The target is a YkgJ family cysteine cluster protein from an unclassified Prochlorococcus.

Target sequence, possibly a single domain: MIRTSMLHWKCINNCGACCRLSPEERLEALRFLDQEQTKKYFSLVDKNGWCVNYNVDSCNCNIYDERPDFCRVSNISNIFNIEQNQVELFAINCCRDQINHIYGKDSAVLKRFETEIRKK

Starting nanobody, numbered sequentially along the chain: QVQLQESGGGLVQPGGSLRLSCAASGSLLTILEMGWYRQPPGKQREWVATIRINGTINYADSVKGRFAISRDNAKNTVYLQMNDLKPEDTAVYYCNALRLFGSSWGQGTQVTVSS

Computed backbone of the complex, before any changes:
Amino acid sequence: MIRTSMLHWKCINNCGACCRLSPEERLEALRFLDQEQTKKYFSLVDKNGWCVNYNVDSCNCNIYDERPDFCRVSNISNIFNIEQNQVELFAINCCRDQINHIYGKDSAVLKRFETEIRKK
Amino acid sequence: QVQLQESGGGLVQPGGSLRLSCAASGSLLTILEMGWYRQPPGKQREWVATIRINGTINYADSVKGRFAISRDNAKNTVYLQMNDLKPEDTAVYYCNALRLFGSSWGQGTQVTVSS
Repeated sequence: MIRTSMLHWKCINNCGACCRLSPEERLEALRFLDQEQTKKYFSLVDKNGWCVNYNVDSCNCNIYDERPDFCRVSNISNIFNIEQNQVELFAINCCRDQINHIYGKDSAVLKRFETEIRKK
Repeated sequence: QVQLQESGGGLVQPGGSLRLSCAASGSLLTILEMGWYRQPPGKQREWVATIRINGTINYADSVKGRFAISRDNAKNTVYLQMNDLKPEDTAVYYCNALRLFGSSWGQGTQVTVSS
């Protein structure tokens, strides 16, 4: 059994891993979006596979507080129909996967993320 | 990371049944969809069945009504019950776990349907 009470999801500054929107890396997962969400998703992808709102200098989203629903952890249960008590662990593992993919398993970004989710 | 281990393959006569298991190391909670694929001798791998995180199940036309996919979250295991097996069902069967950023594959389990 997974022990979610020990970890708390947090978005960290200077990460930006979730802004890698390359559709060919997410093809099967995009099937969970409705038609309007899909149109919005593709409207955000630049020619290099990054979100148009990604700030390469700060490694942050320029519109963080105004993000679409598929970019918000608060909407994961609705989009993927997962139980609310499992959303936090799901979000943590998705961030781990994407940070590892973008920065590597021994990266400073991943270490920072792991540290932050263990804080009370 | 999710690691997958298939089991339950073997030799069976036409009309027989087998139940394949796919055990995941890790939580099925991080997986959007689990699926079974098969690669017949000399052919490309083809889709067989999927079960999504929300419980939605889909089958390829060639197995619909004969195969049943199910999931046991307590055991971190996905099953494929295969009934009324036919020689054309002979293949290496692979389990796949689709995550938000890619997928994980098992090593495969051989199913042979021969008289």

Every structure and outcome here is a computed prediction, and none has been tested in the lab.

## Candidate 1: L100->S

L100->S trades a CDR3 leucine for a small polar residue. The starting design has no reliable pose, so the leucine has no known partners. The substitution is predicted to destabilize the complex and is dropped. The pose remains uncertain, leaving lost hydrophobic surface as only a possible explanation.

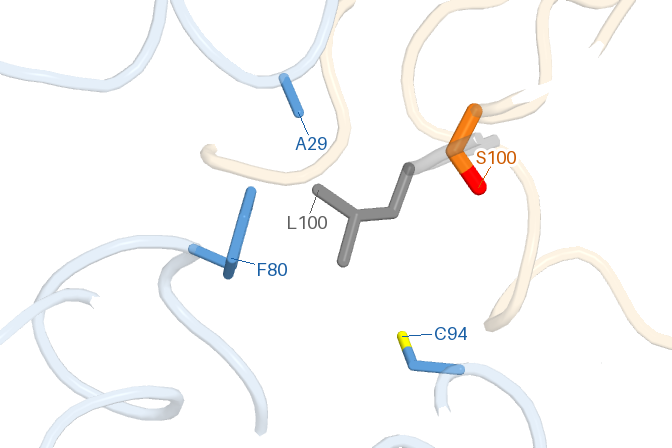
L100->S near target A29, F80 and C94, with the old side chain in gray, the new one in orange and target residues in blue. Each close-up shows one of several predicted models, with close polar atoms joined by dashes; a bond that most other predictions lack is treated as absent in the text.

## Candidate 2: L29->N

L29->N puts an amide in place of a CDR1 leucine whose contacts are likewise unknown. Predicted binding is essentially unchanged, and the starting design stays. Neither version settles into a dependable pose.

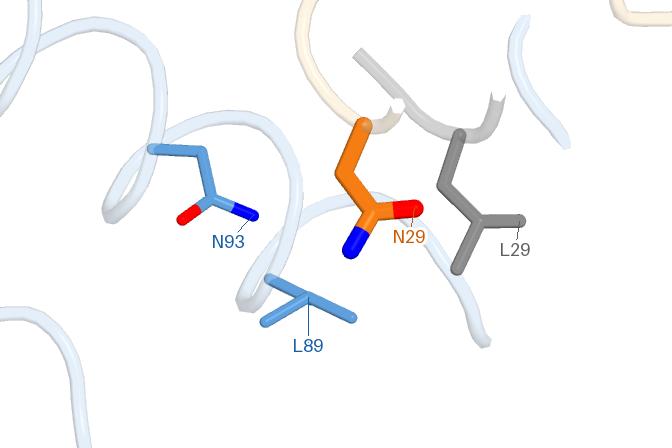
L29->N with target L89 and N93, the old binder overlaid on the new pose.

## Candidate 3: L28->T

L28->T makes the neighboring CDR1 leucine, also without assignable partners, smaller and more polar. This is computed to be favorable and becomes the best design so far. The nanobody now has a readable pose, yet its T28 makes no consistent contact with the target. The benefit may be indirect, perhaps through the shape of the loop.

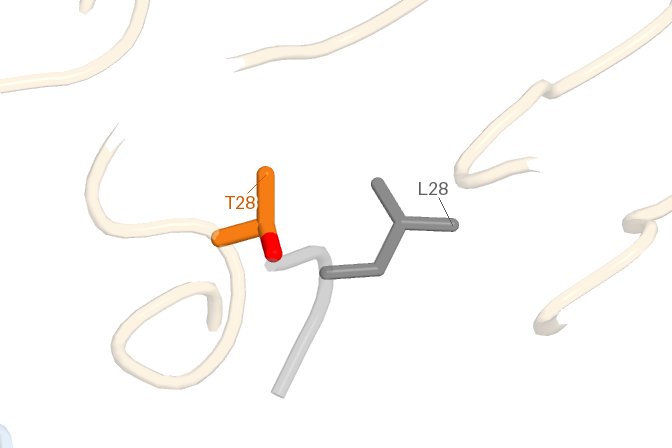
L28->T, the old binder overlaid on the new pose, with no target residue near enough to draw.

## Candidate 4: S27->Y + L32->A + L98->K

In CDR1, S27 grazes target D97, and L32 rests against target F80 and F90. In CDR3, L98 lies on target E28, A29 and F32. Combining S27->Y + L32->A + L98->K gives a poorer predicted binder with no reliable pose, so it is discarded. Shrinking one hydrophobic contact and charging another could both hurt, but no single substitution can be blamed.

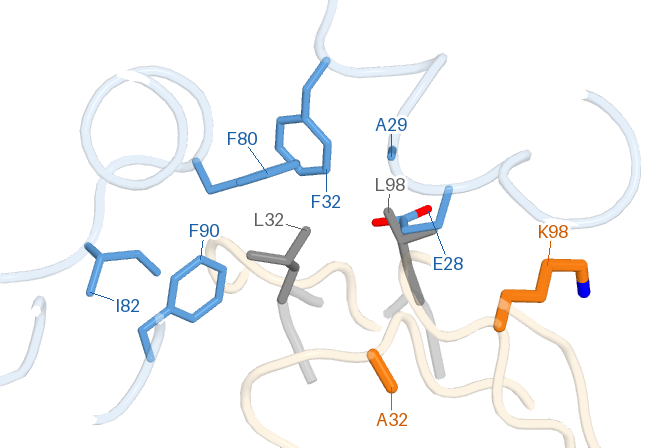
L98->K and L32->A among target E28, A29, F32, F80, I82 and F90.

## Candidate 5: T30->A + R52->V + L98->Y

T30->A + R52->V + L98->Y alters all three CDRs. Binder T30 sits against target N93, C94 and D97, R52 against target F32, and L98 against target E28, A29 and F32. The set is computed to be unfavorable and is not kept. The pose becomes uncertain, and the effects of trimming two contacting side chains cannot be separated from those of enlarging the third.

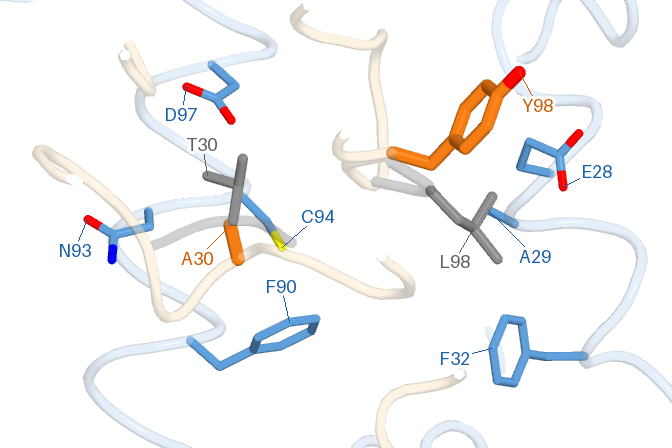
T30->A and L98->Y with target E28, A29, F32, F90, N93, C94 and D97.

## Candidate 6: N54->G

N54->G removes a CDR2 side chain that leans on target N81 and hydrogen bonds to its backbone. Predicted stability hardly moves, and the asparagine stays. The glycine only brushes N81. Binder I53 gains packing on target I82, while binder T30 and L98 lose theirs on target D97 and F32, respectively. The asparagine's hydrogen bond appears dispensable.

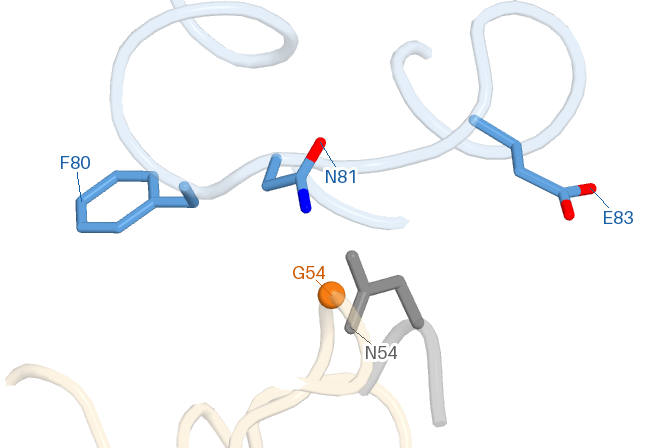
N54->G beside target F80, N81 and E83.

## Candidate 7: S27->K

S27->K places a long, positive side chain where the binder's serine skims target D97. It is predicted to destabilize the complex and is rejected. A salt bridge might seem possible, but no trustworthy pose emerges. Nearby target R96 could repel the lysine, or size could be the problem, which would also fit the tyrosine in candidate 4.

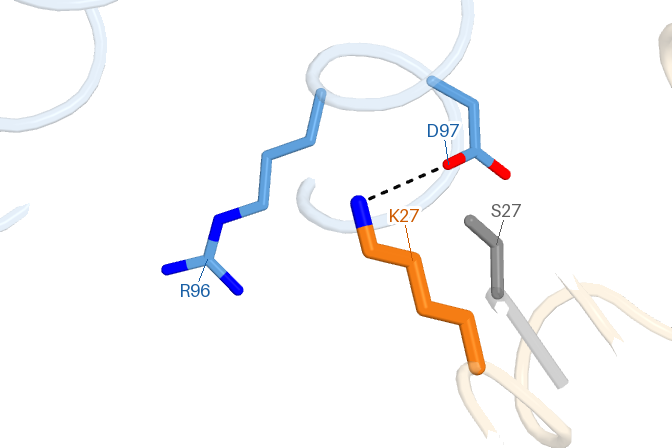
S27->K near target R96 and D97.

## Candidate 8: N54->K

N54->K swaps the CDR2 asparagine, which packs against and hydrogen bonds to target N81, for lysine. The result is a poorer predicted binder without a dependable pose, and it is set aside. Since glycine is tolerated here, losing the amide is an unlikely cause. Lysine's length or positive charge is more plausible.

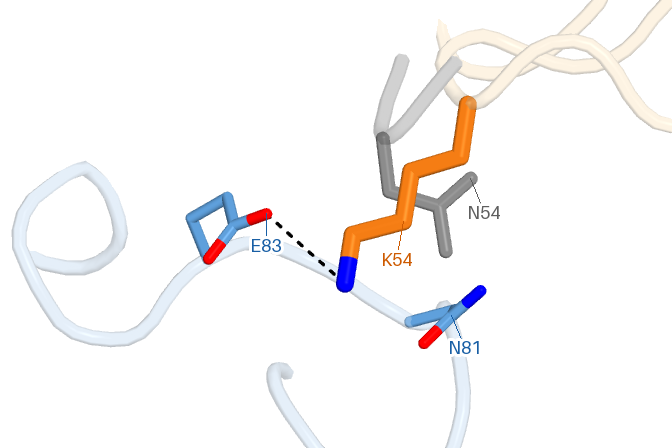
N54->K next to target N81 and E83.

## Candidate 9: L29->T + L32->I + I53->G

Binder L29 touches target N93, L32 packs against target F80 and F90, and I53 lightly meets target F80, N81, I82, Q86 and F90. Together, L29->T + L32->I + I53->G is computed to be neutral and is not carried forward.

Binder T29 contacts target L89 and hydrogen bonds to N93, while I32 keeps both aromatic partners and adds target A29 and F32. Binder G53 has no lasting contact, and T30 loses its packing on target D97. Gains and losses may cancel, with isoleucine preserving the hydrophobic character of position 32.

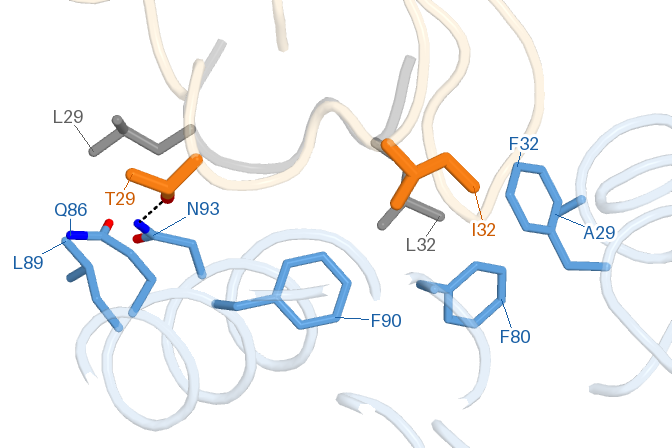
L32->I and L29->T with target A29, F32, F80, Q86, L89, F90 and N93.

## Candidate 10: L98->V

L98->V shortens the CDR3 side chain lying on target E28, A29 and F32. It is predicted to stabilize the complex greatly and gives the new best design so far.

The valine keeps E28 and A29 but no longer reaches F32. Binder I53 picks up target I82, and binder T30 loses packing on target D97. These shifts do not explain so large a gain. A compact, branched residue may let CDR3 sit more comfortably against this helix, consistent with the larger lysine and tyrosine appearing in unfavorable combinations.

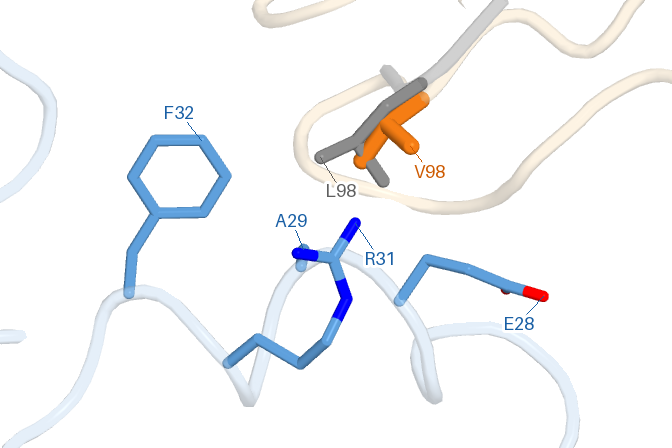
L98->V against target E28, A29, R31 and F32.

## Candidate 11: L32->H

L32->H introduces a polar ring where the binder's leucine nestles among target F32, F80 and F90. This is computed to be strongly unfavorable, so the leucine stays. No reliable pose remains. Burying histidine's nitrogens among phenylalanines probably strips them of water without supplying hydrogen bond partners, a cost that leucine and isoleucine avoid.

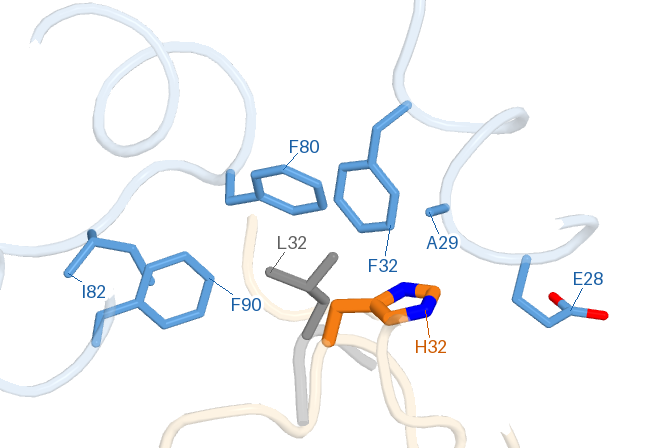
L32->H among target E28, A29, F32, F80, I82 and F90.

## Candidate 12: L29->E

L29->E adds a negative charge to a CDR1 position that now touches target L89 and N93. Predicted binding is about the same, and the substitution is not adopted. The glutamate keeps only N93. Binder Y37 gains a hydrogen bond to target R31, while binder L100 leaves target F90 and G102 loses its backbone bond to target E25. With asparagine and threonine also tolerated, position 29 is probably partly exposed to water.

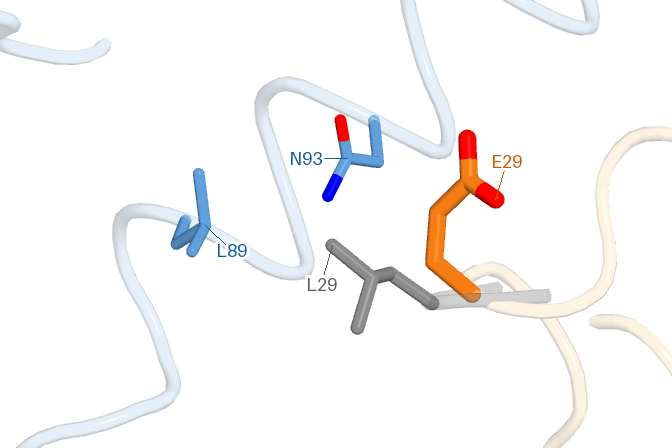
L29->E beside target L89 and N93.

## Candidate 13: F101->H

F101->H changes the CDR3 ring that packs against target C18, R26, C94 and Q98. The candidate is a poorer predicted binder and is dropped.

The histidine lies instead against target D97, Q98 and H101. Binder L32 gains target A29, but V98 loses it, L100 loses target F90, and the backbone of Q1 loses a hydrogen bond to target D97. The larger, less polar phenylalanine likely fills this site better and helps position the loop.

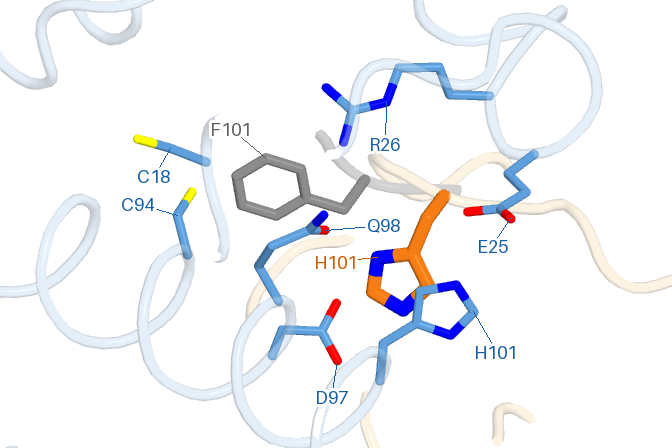
F101->H with target C18, E25, R26, C94, D97, Q98 and H101.

## Candidate 14: N54->D

N54->D gives a negative charge to the CDR2 residue resting on target N81, while keeping its shape. The computed effect is negligible, and the best design so far stands. The aspartate packs against N81 and hydrogen bonds to it, while binder G102 loses its backbone bond to target E25. Position 54 seems to accept short residues, whether neutral or acidic.

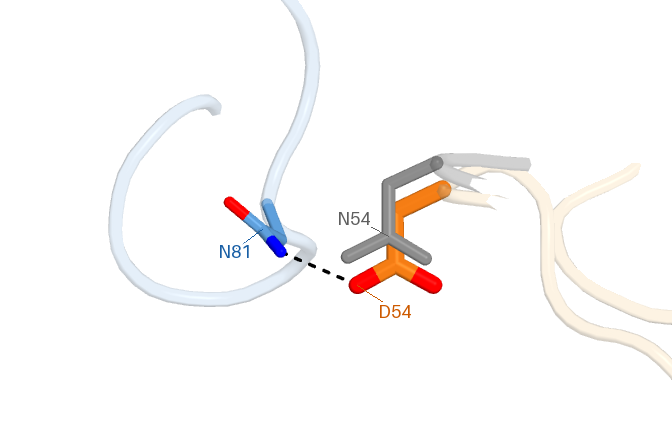
N54->D next to target N81.

## Candidate 15: I53->W

I53->W puts a broad aromatic ring where the binder's isoleucine touches target I82. Predicted stability stays level, so the isoleucine is retained. Tryptophan reaches target I82, Q86 and F90, binder T30 regains target D97, and the backbone bond to target E25 passes from binder G102 to S103. With glycine also tolerated in candidate 9, packing at position 53 appears to matter little.

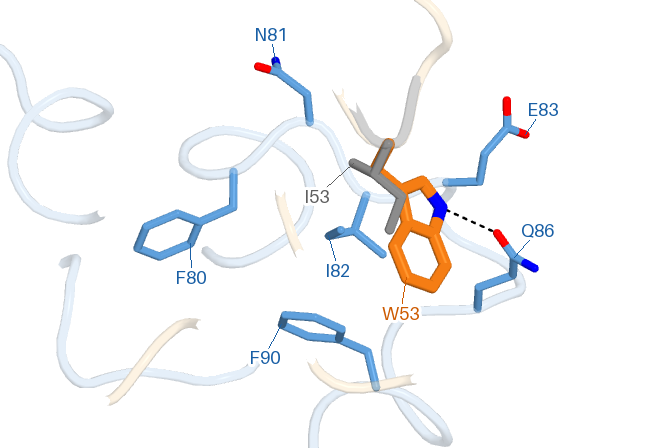
I53->W with target F80, N81, I82, E83, Q86 and F90.

## Candidate 16: M34->R + N54->G + R99->K

Binder M34 has no persistent target contact, N54 rests on target N81, and R99 forms a salt bridge with target D97. Together, M34->R + N54->G + R99->K is predicted to stabilize the complex and is kept.

Binder R34 stays clear of the target, G54 hydrogen bonds to N81 through its backbone, and K99 preserves the salt bridge. Binder T30 packs on target D97 again, L32 reaches target A29, and R52 bonds to the backbone of target R31. Meanwhile, binder Q1, L29 and V98 lose their contacts with target D97, L89 and A29, respectively. The loops may be settling into a better fit, but no one substitution earns the credit, and N54->G alone was neutral in an earlier background.

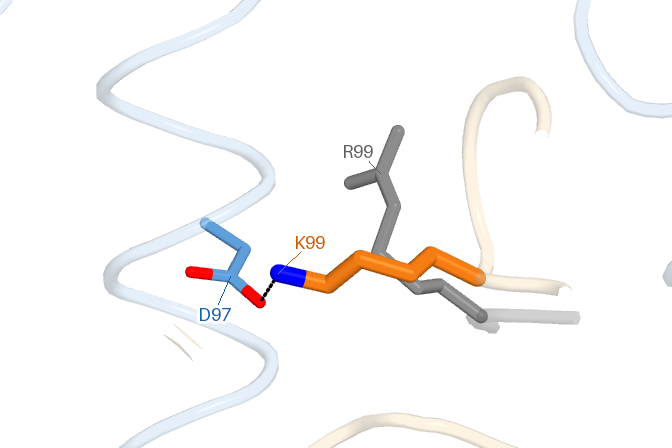
R99->K with target D97.

## What this target wants

The best design overall is candidate 16, which carries L28->T + M34->R + N54->G + L98->V + R99->K. It has a confidently modelled interface and is a far better predicted binder than the start.

Final sequence: QVQLQESGGGLVQPGGSLRLSCAASGSTLTILERGWYRQPPGKQREWVATIRIGGTINYADSVKGRFAISRDNAKNTVYLQMNDLKPEDTAVYYCNAVKLFGSSWGQGTQVTVSS

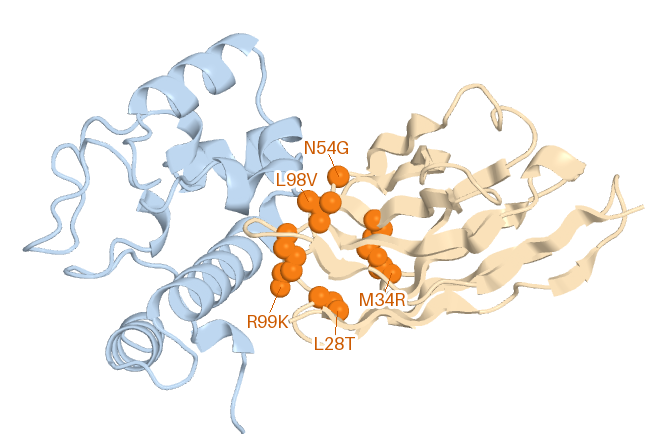
The whole final complex, with the target in pale blue, the binder in pale orange and side chains that differ from the start as orange spheres.

The predictions favor a hydrophobic center, with leucine or perhaps isoleucine at binder position 32 against target A29, F32, F80 and F90. In CDR3, they favor a compact valine at 98 beside target E28, leucine at 100 against target C94 and Q98, and phenylalanine at 101 among target R20, E25, R26, Q98 and H101.

Polar contacts surround this center. Binder T30 and K99 engage target D97, binder E33 and R52 engage target R31, and the backbones of binder G54 and G102 bond to target N81 and E25. These describe the final model, though their individual worth is not established.

Threonine is preferred over leucine at binder position 28, despite making no steady contact. Positions 29 and 53 are permissive, and 54 accepts short residues. The predictions argue against histidine at 32 or 101, serine at 100, lysine at 27 or 54 and, less certainly, bulky residues at 98. Overall, they favor nonpolar side chains that fit the central sites over simply adding more contacts.